# Nanobody substitutions against a DUF4926 domain-containing protein

The target is a DUF4926 domain-containing protein from Rothia, and the sequence used here may represent just one of its domains.

Target sequence: MQYSLLEVVQLQQDFPNLSLFRGSTGTIVDTYMAPHEAYEVEFCDDRGVTIALLTLRPEQLRSISNL

The binder is a nanobody (VHH), numbered sequentially along its chain rather than by an antibody scheme.

Starting nanobody: QVQLQESGGGLVQAGGSLRLSCAASERASNIVMMGWFRQGPGKEREFAAAIFLNSGRTYYADSVKGRFTISRDNDKNTVYLQMNSLKPDDTAVYYCAAVLFGETVIVDRSSDWKYWGQGTQVTVSS

Structure prediction before any mutation:
Amino acid sequence: MQYSLLEVVQLQQDFPNLSLFRGSTGTIVDTYMAPHEAYEVEFCDDRGVTIALLTLRPEQLRSISNL
Amino acid sequence: QVQLQESGGGLVQAGGSLRLSCAASERASNIVMMGWFRQGPGKEREFAAAIFLNSGRTYYADSVKGRFTISRDNDKNTVYLQMNSLKPDDTAVYYCAAVLFGETVIVDRSSDWKYWGQGTQVTVSS
């Protein structure tokens, strides 16, 4: 698995219908290996009210955790 | 097809407790999240709680935080809603709902959830 639970990641593509764009940050809230490697990613709006959940492939994400 | 069956509804006095159950059809392996919405008399269906089946991450509406607890038993394909400190305003039909792998939802937006149970009535008397 390329990303871990609770890891903060960035989008690599736009989802305009959800007001989410390349560079938007989200949190890994679940991971899957079947039917393919995928991640459930939670995105909150700027107001912290709306929570969008997207199932994304590893190539749609990048890590921003550089410690 | 995903089929959801709620149980555990009934009549309870204010301050009391009730536990709802929702069983998903066997081998519904592509369910990733289950939750509860409720619809009170003359009101729109509103979000109450949800849980991711794999990670156990939970979400709650502000109106139920601290009083309701969602949990899951993956071996039984079942989720539970423990409702404590019940108030007359909690009177509603409670619906179980599910999100499948690959679906996109806004968690508290009922129109994004595609799979629903038939509902179970909860009545809280004063």

The site lies mostly on the target's strands, including V29 to Y32, E40, E42 and T50 to T55, with helical L18 and loop residues P35 and H36 alongside. The nanobody reaches it with all three CDR loops.

All structures and effects here are computed, so real binding may differ. Each variant is compared with the parent sequence, the most favorable design up to that point.

## V105I

Q: The nanobody's V105, in CDR3, rests against target L53 and pairs with it through a backbone hydrogen bond. What does isoleucine do here?

A: It is predicted to diminish binding, and the parent sequence stays. The variant cannot be placed reliably on the target, so its contacts are unknown. Paired backbones may leave little room for an extra methyl group.

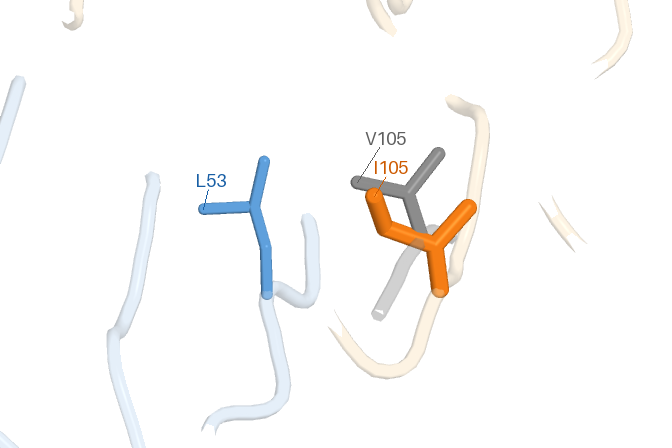
V105I is shown near target L53, with the old side chain in gray, the new one in orange and target residues in blue. Only one of the repeated predictions is pictured each time, with dashes for its possible hydrogen bonds; the discussion ignores those that don't recur across predictions.

## T104I

Q: Next door in CDR3, T104 touches target L18 and L54. What follows when it becomes isoleucine?

A: The substitution is predicted to stabilize the complex and enters the parent sequence. I104 meets the same leucines, while the nanobody's S55 gains contact with target D30. Isoleucine keeps threonine's branched shape but replaces the hydroxyl with hydrocarbon, which probably suits these nonpolar neighbors better.

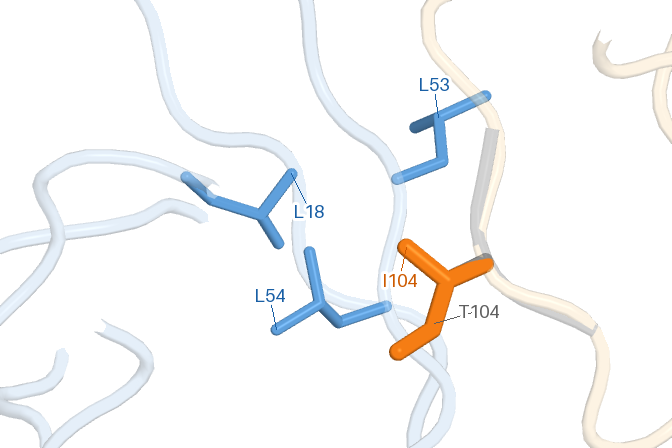
T104I appears with target L18, L53 and L54.

## N54G

Q: In CDR2, N54 lies against target D30 and hydrogen-bonds to both that residue and the backbone of T31. How does glycine compare?

A: Glycine is predicted to diminish binding sharply, and N54 is retained. No dependable binding arrangement emerges. Removing the side chain removes the amide's hydrogen-bonding groups, and glycine may also loosen the loop.

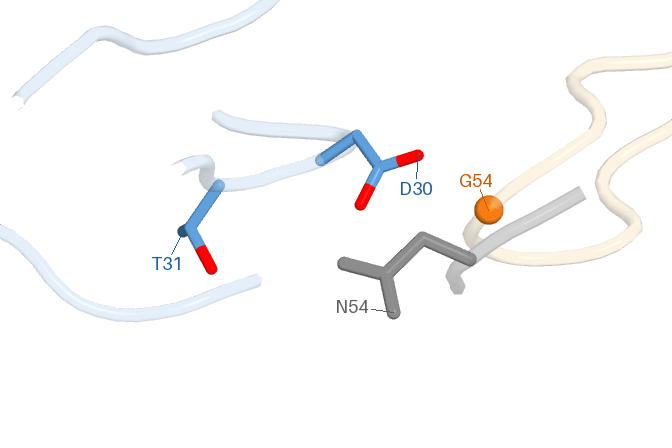
Target D30 and T31 accompany this view of N54G.

## N54T

Q: Threonine offers a hydroxyl in place of the N54 amide that engages target D30 and T31. What is its effect?

A: This variant is predicted to destabilize the complex severely and is dropped. Its position on the target is also uncertain. Together with the glycine result, this suggests that polarity alone is insufficient and that the site needs asparagine's reach and geometry.

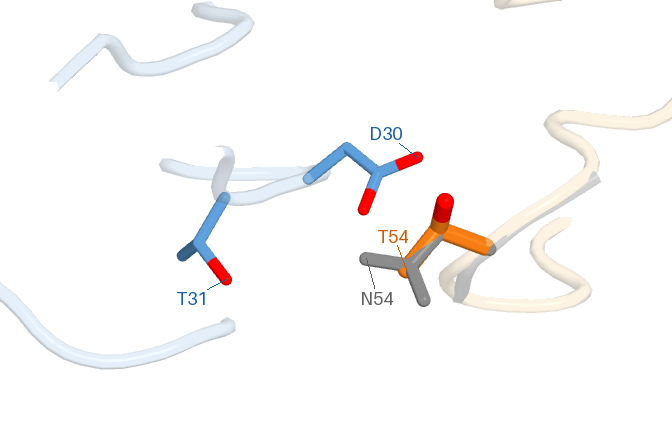
N54T is overlaid on the parent's pose, beside target D30 and T31.

## M33L

Q: M33, in CDR1, leans on target L53. What happens with leucine in its place?

A: Leucine is predicted to boost binding, so it joins I104 in the parent sequence. Yet L33 only grazes L53, and the contacts do not explain the gain. A less flexible side chain might help organize the nanobody's own binding surface.

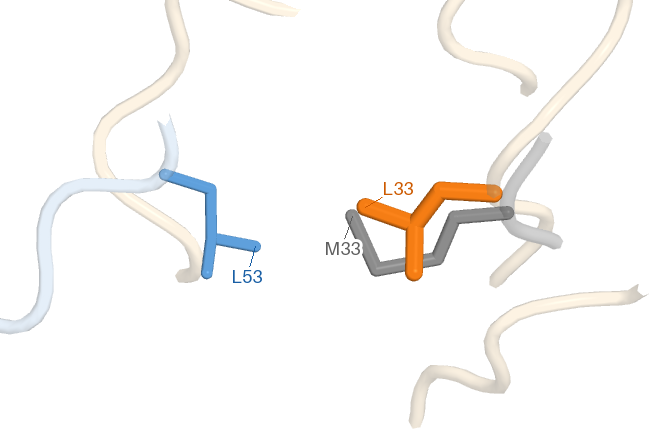
This close-up shows M33L and target L53.

## V32I

Q: V32, also in CDR1, touches the ring of target Y32. How does the slightly larger isoleucine fare?

A: Predicted binding is essentially unchanged, and valine stays. I32 keeps the tyrosine contact, while the nanobody's S55 stops resting against target D30. The added methyl group seems to find nothing further to grip.

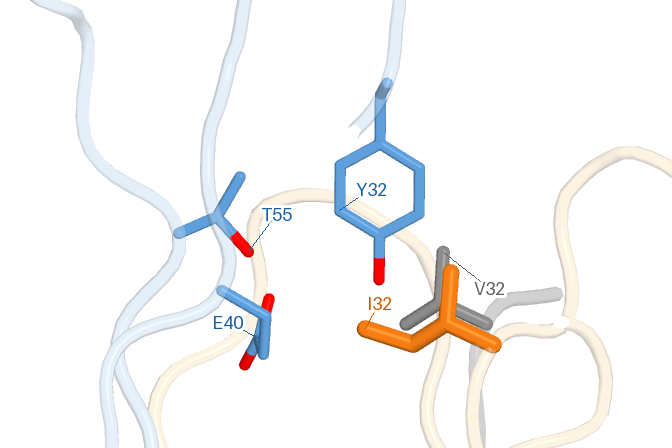
V32I is drawn with target Y32, E40 and T55.

## Y59R

Q: Y59, in CDR2, hydrogen-bonds to target E42 and lies against E42, I51 and L53. What does arginine bring?

A: The substitution is predicted to destabilize the complex greatly, so tyrosine remains. The variant has no trustworthy placement on the target. Arginine could in principle pair with E42, but it probably cannot replace a ring that covers nonpolar residues while presenting a hydroxyl to the glutamate. It also adds positive charge near the nanobody's R57.

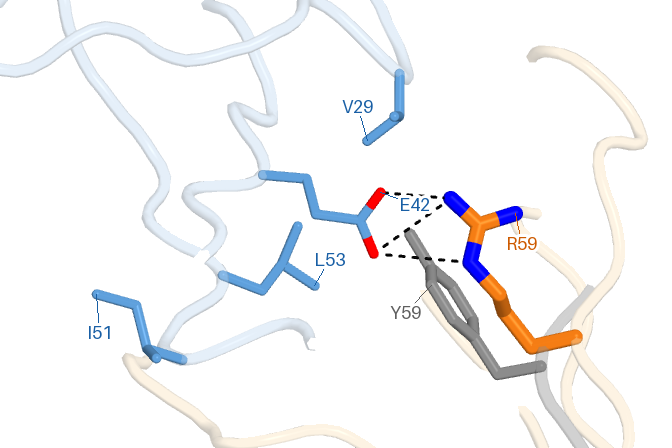
Y59R is seen with target V29, E42, I51 and L53.

## S110A

Q: S110, in CDR3, has no consistent contact with the target. What comes of changing it to alanine?

A: The complex is predicted to be about as stable as before, and the substitution is not kept. A110 likewise makes no lasting contact, so the serine hydroxyl appears to contribute little here.

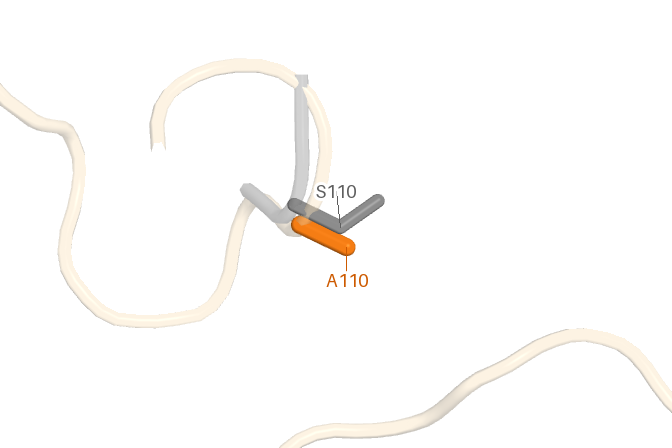
S110A is shown with no target residue close enough to draw.

## F52W

Q: F52, in CDR2, sits against target V29, E40 and L53. How does tryptophan perform?

A: It is predicted to diminish binding drastically, leaving the parent sequence as it is. The bound arrangement becomes too uncertain to read contacts from. The larger double ring may simply not fit between the nanobody and the target's strands.

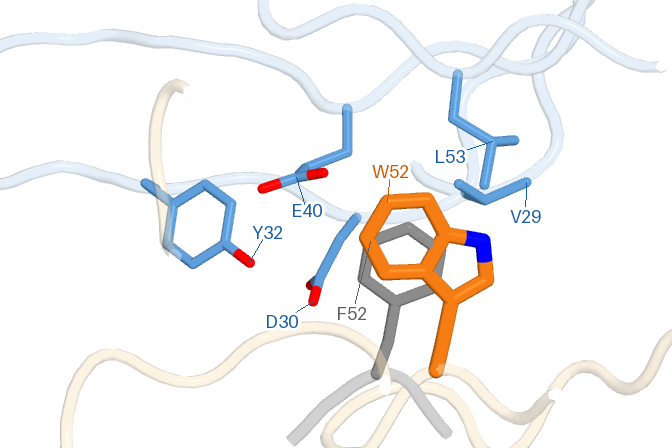
F52W appears among target V29, D30, Y32, E40 and L53.

## F52L

Q: Leucine is another replacement for the F52 ring that meets target V29, E40 and L53. What does it do?

A: Leucine is predicted to boost binding greatly, and the parent sequence now carries M33L/F52L/T104I. L52 keeps only the V29 contact, but the nanobody's L33 settles against target L53 and its I106 reaches target L18.

With tryptophan unfavorable and leucine favorable, the likely explanation is crowding: a smaller side chain lets the surrounding surfaces close together. A residue can therefore touch less of the target and still improve the modelled interface.

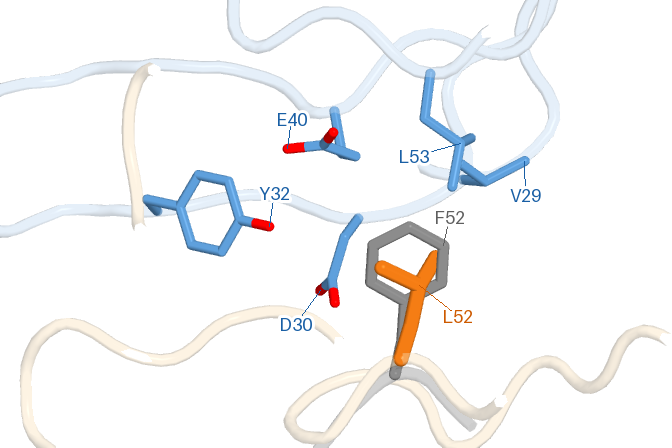
F52L is pictured with target V29, D30, Y32, E40 and L53.

## R57L

Q: R57, in CDR2, touches target V29 and forms a salt bridge with E42. What happens when leucine takes over?

A: Little change in binding is predicted, and arginine stays. L57 keeps the V29 contact but cannot form the salt bridge. Elsewhere, the nanobody's N54 gains a backbone hydrogen bond to target D30, and its S55 touches target L5. Meanwhile, I104 loses contact with target F15, and I106 with target L18. These shifts may offset one another, or the salt bridge may be worth little.

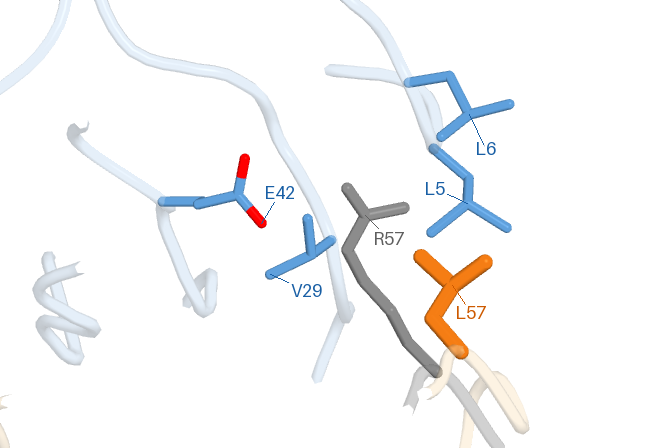
R57L is displayed alongside target L5, L6, V29 and E42.

## S55I

Q: S55, in CDR2, hydrogen-bonds to the backbone of target V29 and uses its own backbone to bond with D30. How does isoleucine compare?

A: This variant is predicted to destabilize the complex and is set aside. I55 touches V29 but makes neither hydrogen bond, and the nanobody's N54 loses its bond to the backbone of target T31. A bulky nonpolar group probably disturbs this closely fitted polar patch.

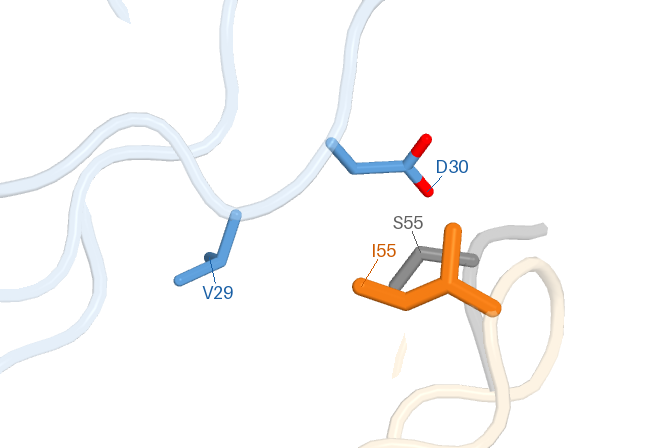
Target V29 and D30 are drawn next to S55I.

## F101I

Q: F101, in CDR3, spreads across target Y32, P35, H36, A38 and T55. What is the result with isoleucine?

A: Isoleucine is predicted to diminish binding, so phenylalanine stays. Of those partners, I101 reaches only Y32. A compact, branched side chain apparently cannot cover the surface that the flat ring spans.

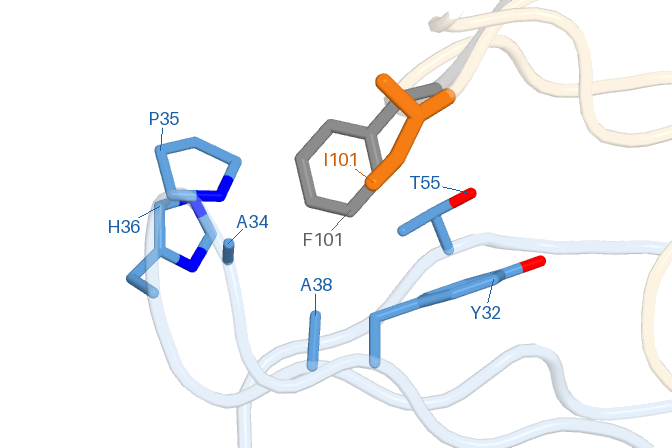
F101I is shown with target Y32, A34, P35, H36, A38 and T55.

## S55N

Q: Asparagine, like serine, can form side-chain hydrogen bonds. How does it behave in place of S55, which bonds to target V29 and D30?

A: The substitution is predicted to diminish binding and is not carried forward. N55 preserves the bond to the V29 backbone, but its own backbone no longer bonds to D30. Both isoleucine and asparagine lose that link, suggesting that serine's small size lets the loop approach closely.

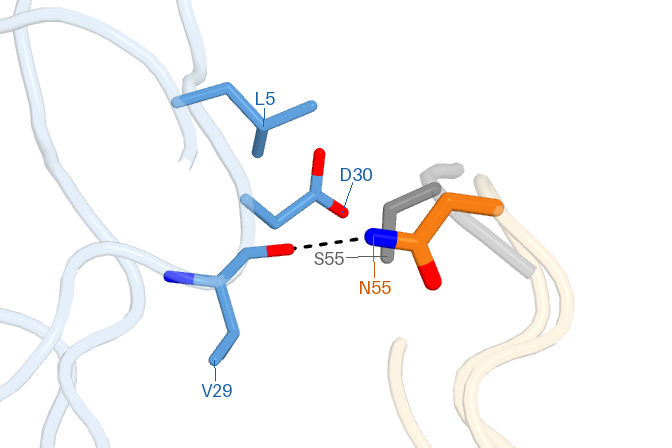
This view places S55N by target L5, V29 and D30.

## F101L

Q: Leucine branches farther from the backbone than isoleucine. What does it do in place of F101, whose ring meets target Y32, P35, H36, A38 and T55?

A: It too is predicted to destabilize the complex, and F101 is retained. L101 reaches Y32, P35 and T55 but misses H36 and A38. Both aliphatic replacements leave part of the patch uncovered, so the breadth of the ring probably matters.

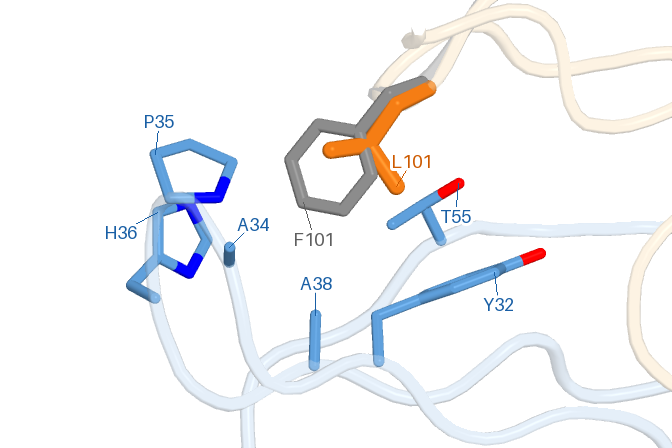
F101L appears with target Y32, A34, P35, H36, A38 and T55.

## V32I with L52 present

Q: The nanobody's V32 still touches target Y32. What does isoleucine do now that the parent sequence includes F52L?

A: Once more, predicted binding hardly moves, and valine is kept. I32 maintains the tyrosine contact. In both backgrounds, this position seems to accept either branched side chain.

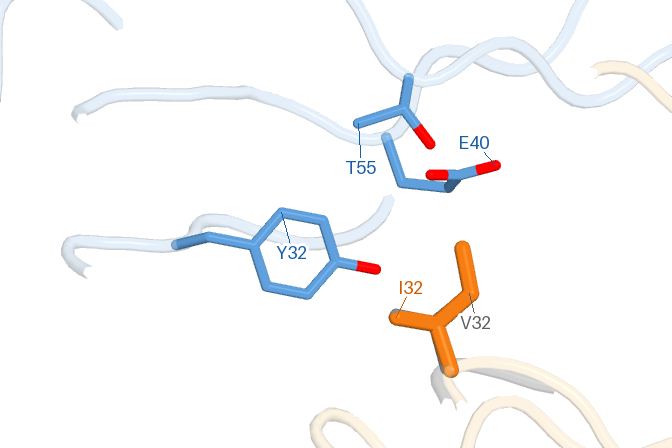
V32I is viewed beside target Y32, E40 and T55.

## R109D

Q: R109, in CDR3, just brushes target L18. What follows from reversing its charge with aspartate?

A: The variant is predicted to leave stability about the same and is not adopted. D109 has no persistent target contact. The position probably lies too far toward the edge of the interface for its charge to matter much.

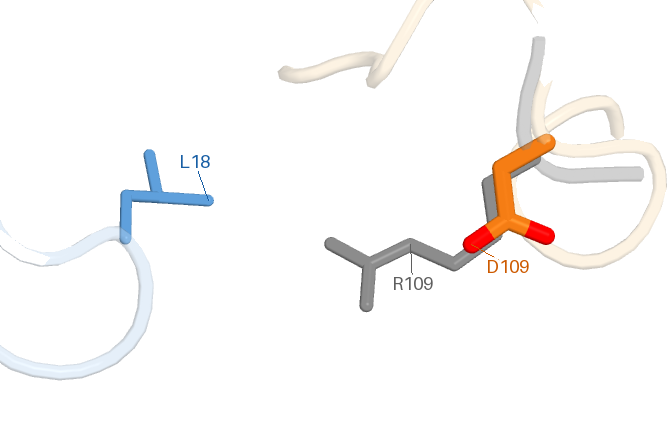
R109D is drawn with target L18.

## The final design

The best design overall is M33L/F52L/T104I. It is predicted to bind much more strongly than the starting nanobody, and its interface is modelled with confidence.

Final nanobody: QVQLQESGGGLVQAGGSLRLSCAASERASNIVLMGWFRQGPGKEREFAAAILLNSGRTYYADSVKGRFTISRDNDKNTVYLQMNSLKPDDTAVYYCAAVLFGEIVIVDRSSDWKYWGQGTQVTVSS

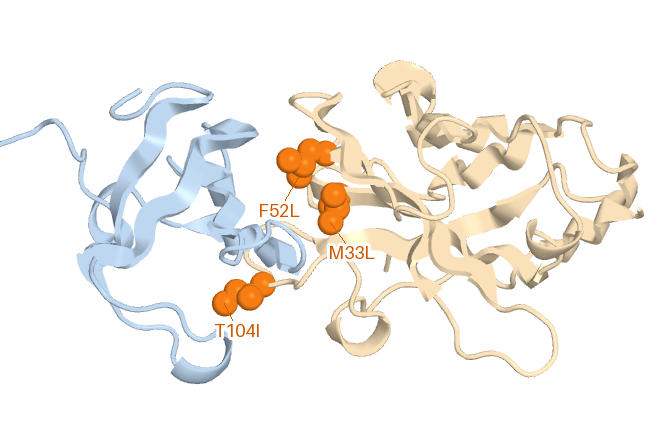
The whole final complex shows the target in pale blue, the nanobody in pale orange and the substituted side chains as orange spheres.

## What this target wants from a binder

The predictions favor a CDR3 that runs along the target's strand, with the backbones of G102, V105 and V107 bonding to target T55, L53 and I51, respectively. Nonpolar side chains support this pairing: I104 against target F15, L18 and L54, and I106 against L18, T50 and A52. The binder's position 101 does best with a broad aromatic ring over the patch around target Y32 and P35.

In CDR2, the predictions favor precise polar contacts: N54 for target D30 and T31, a small S55 beside V29 and D30, and Y59 for E42 and the neighboring I51 and L53. Leucine is preferred at binder position 52, against target V29, and at 33, against target L53. Positions 32, 57, 109 and 110 tolerate the substitutions tried without a predicted gain.

The changes to avoid, on these predictions, are added bulk at binder positions 52, 55 and 105, glycine or threonine at 54, arginine at 59, and leucine or isoleucine in place of the ring at 101.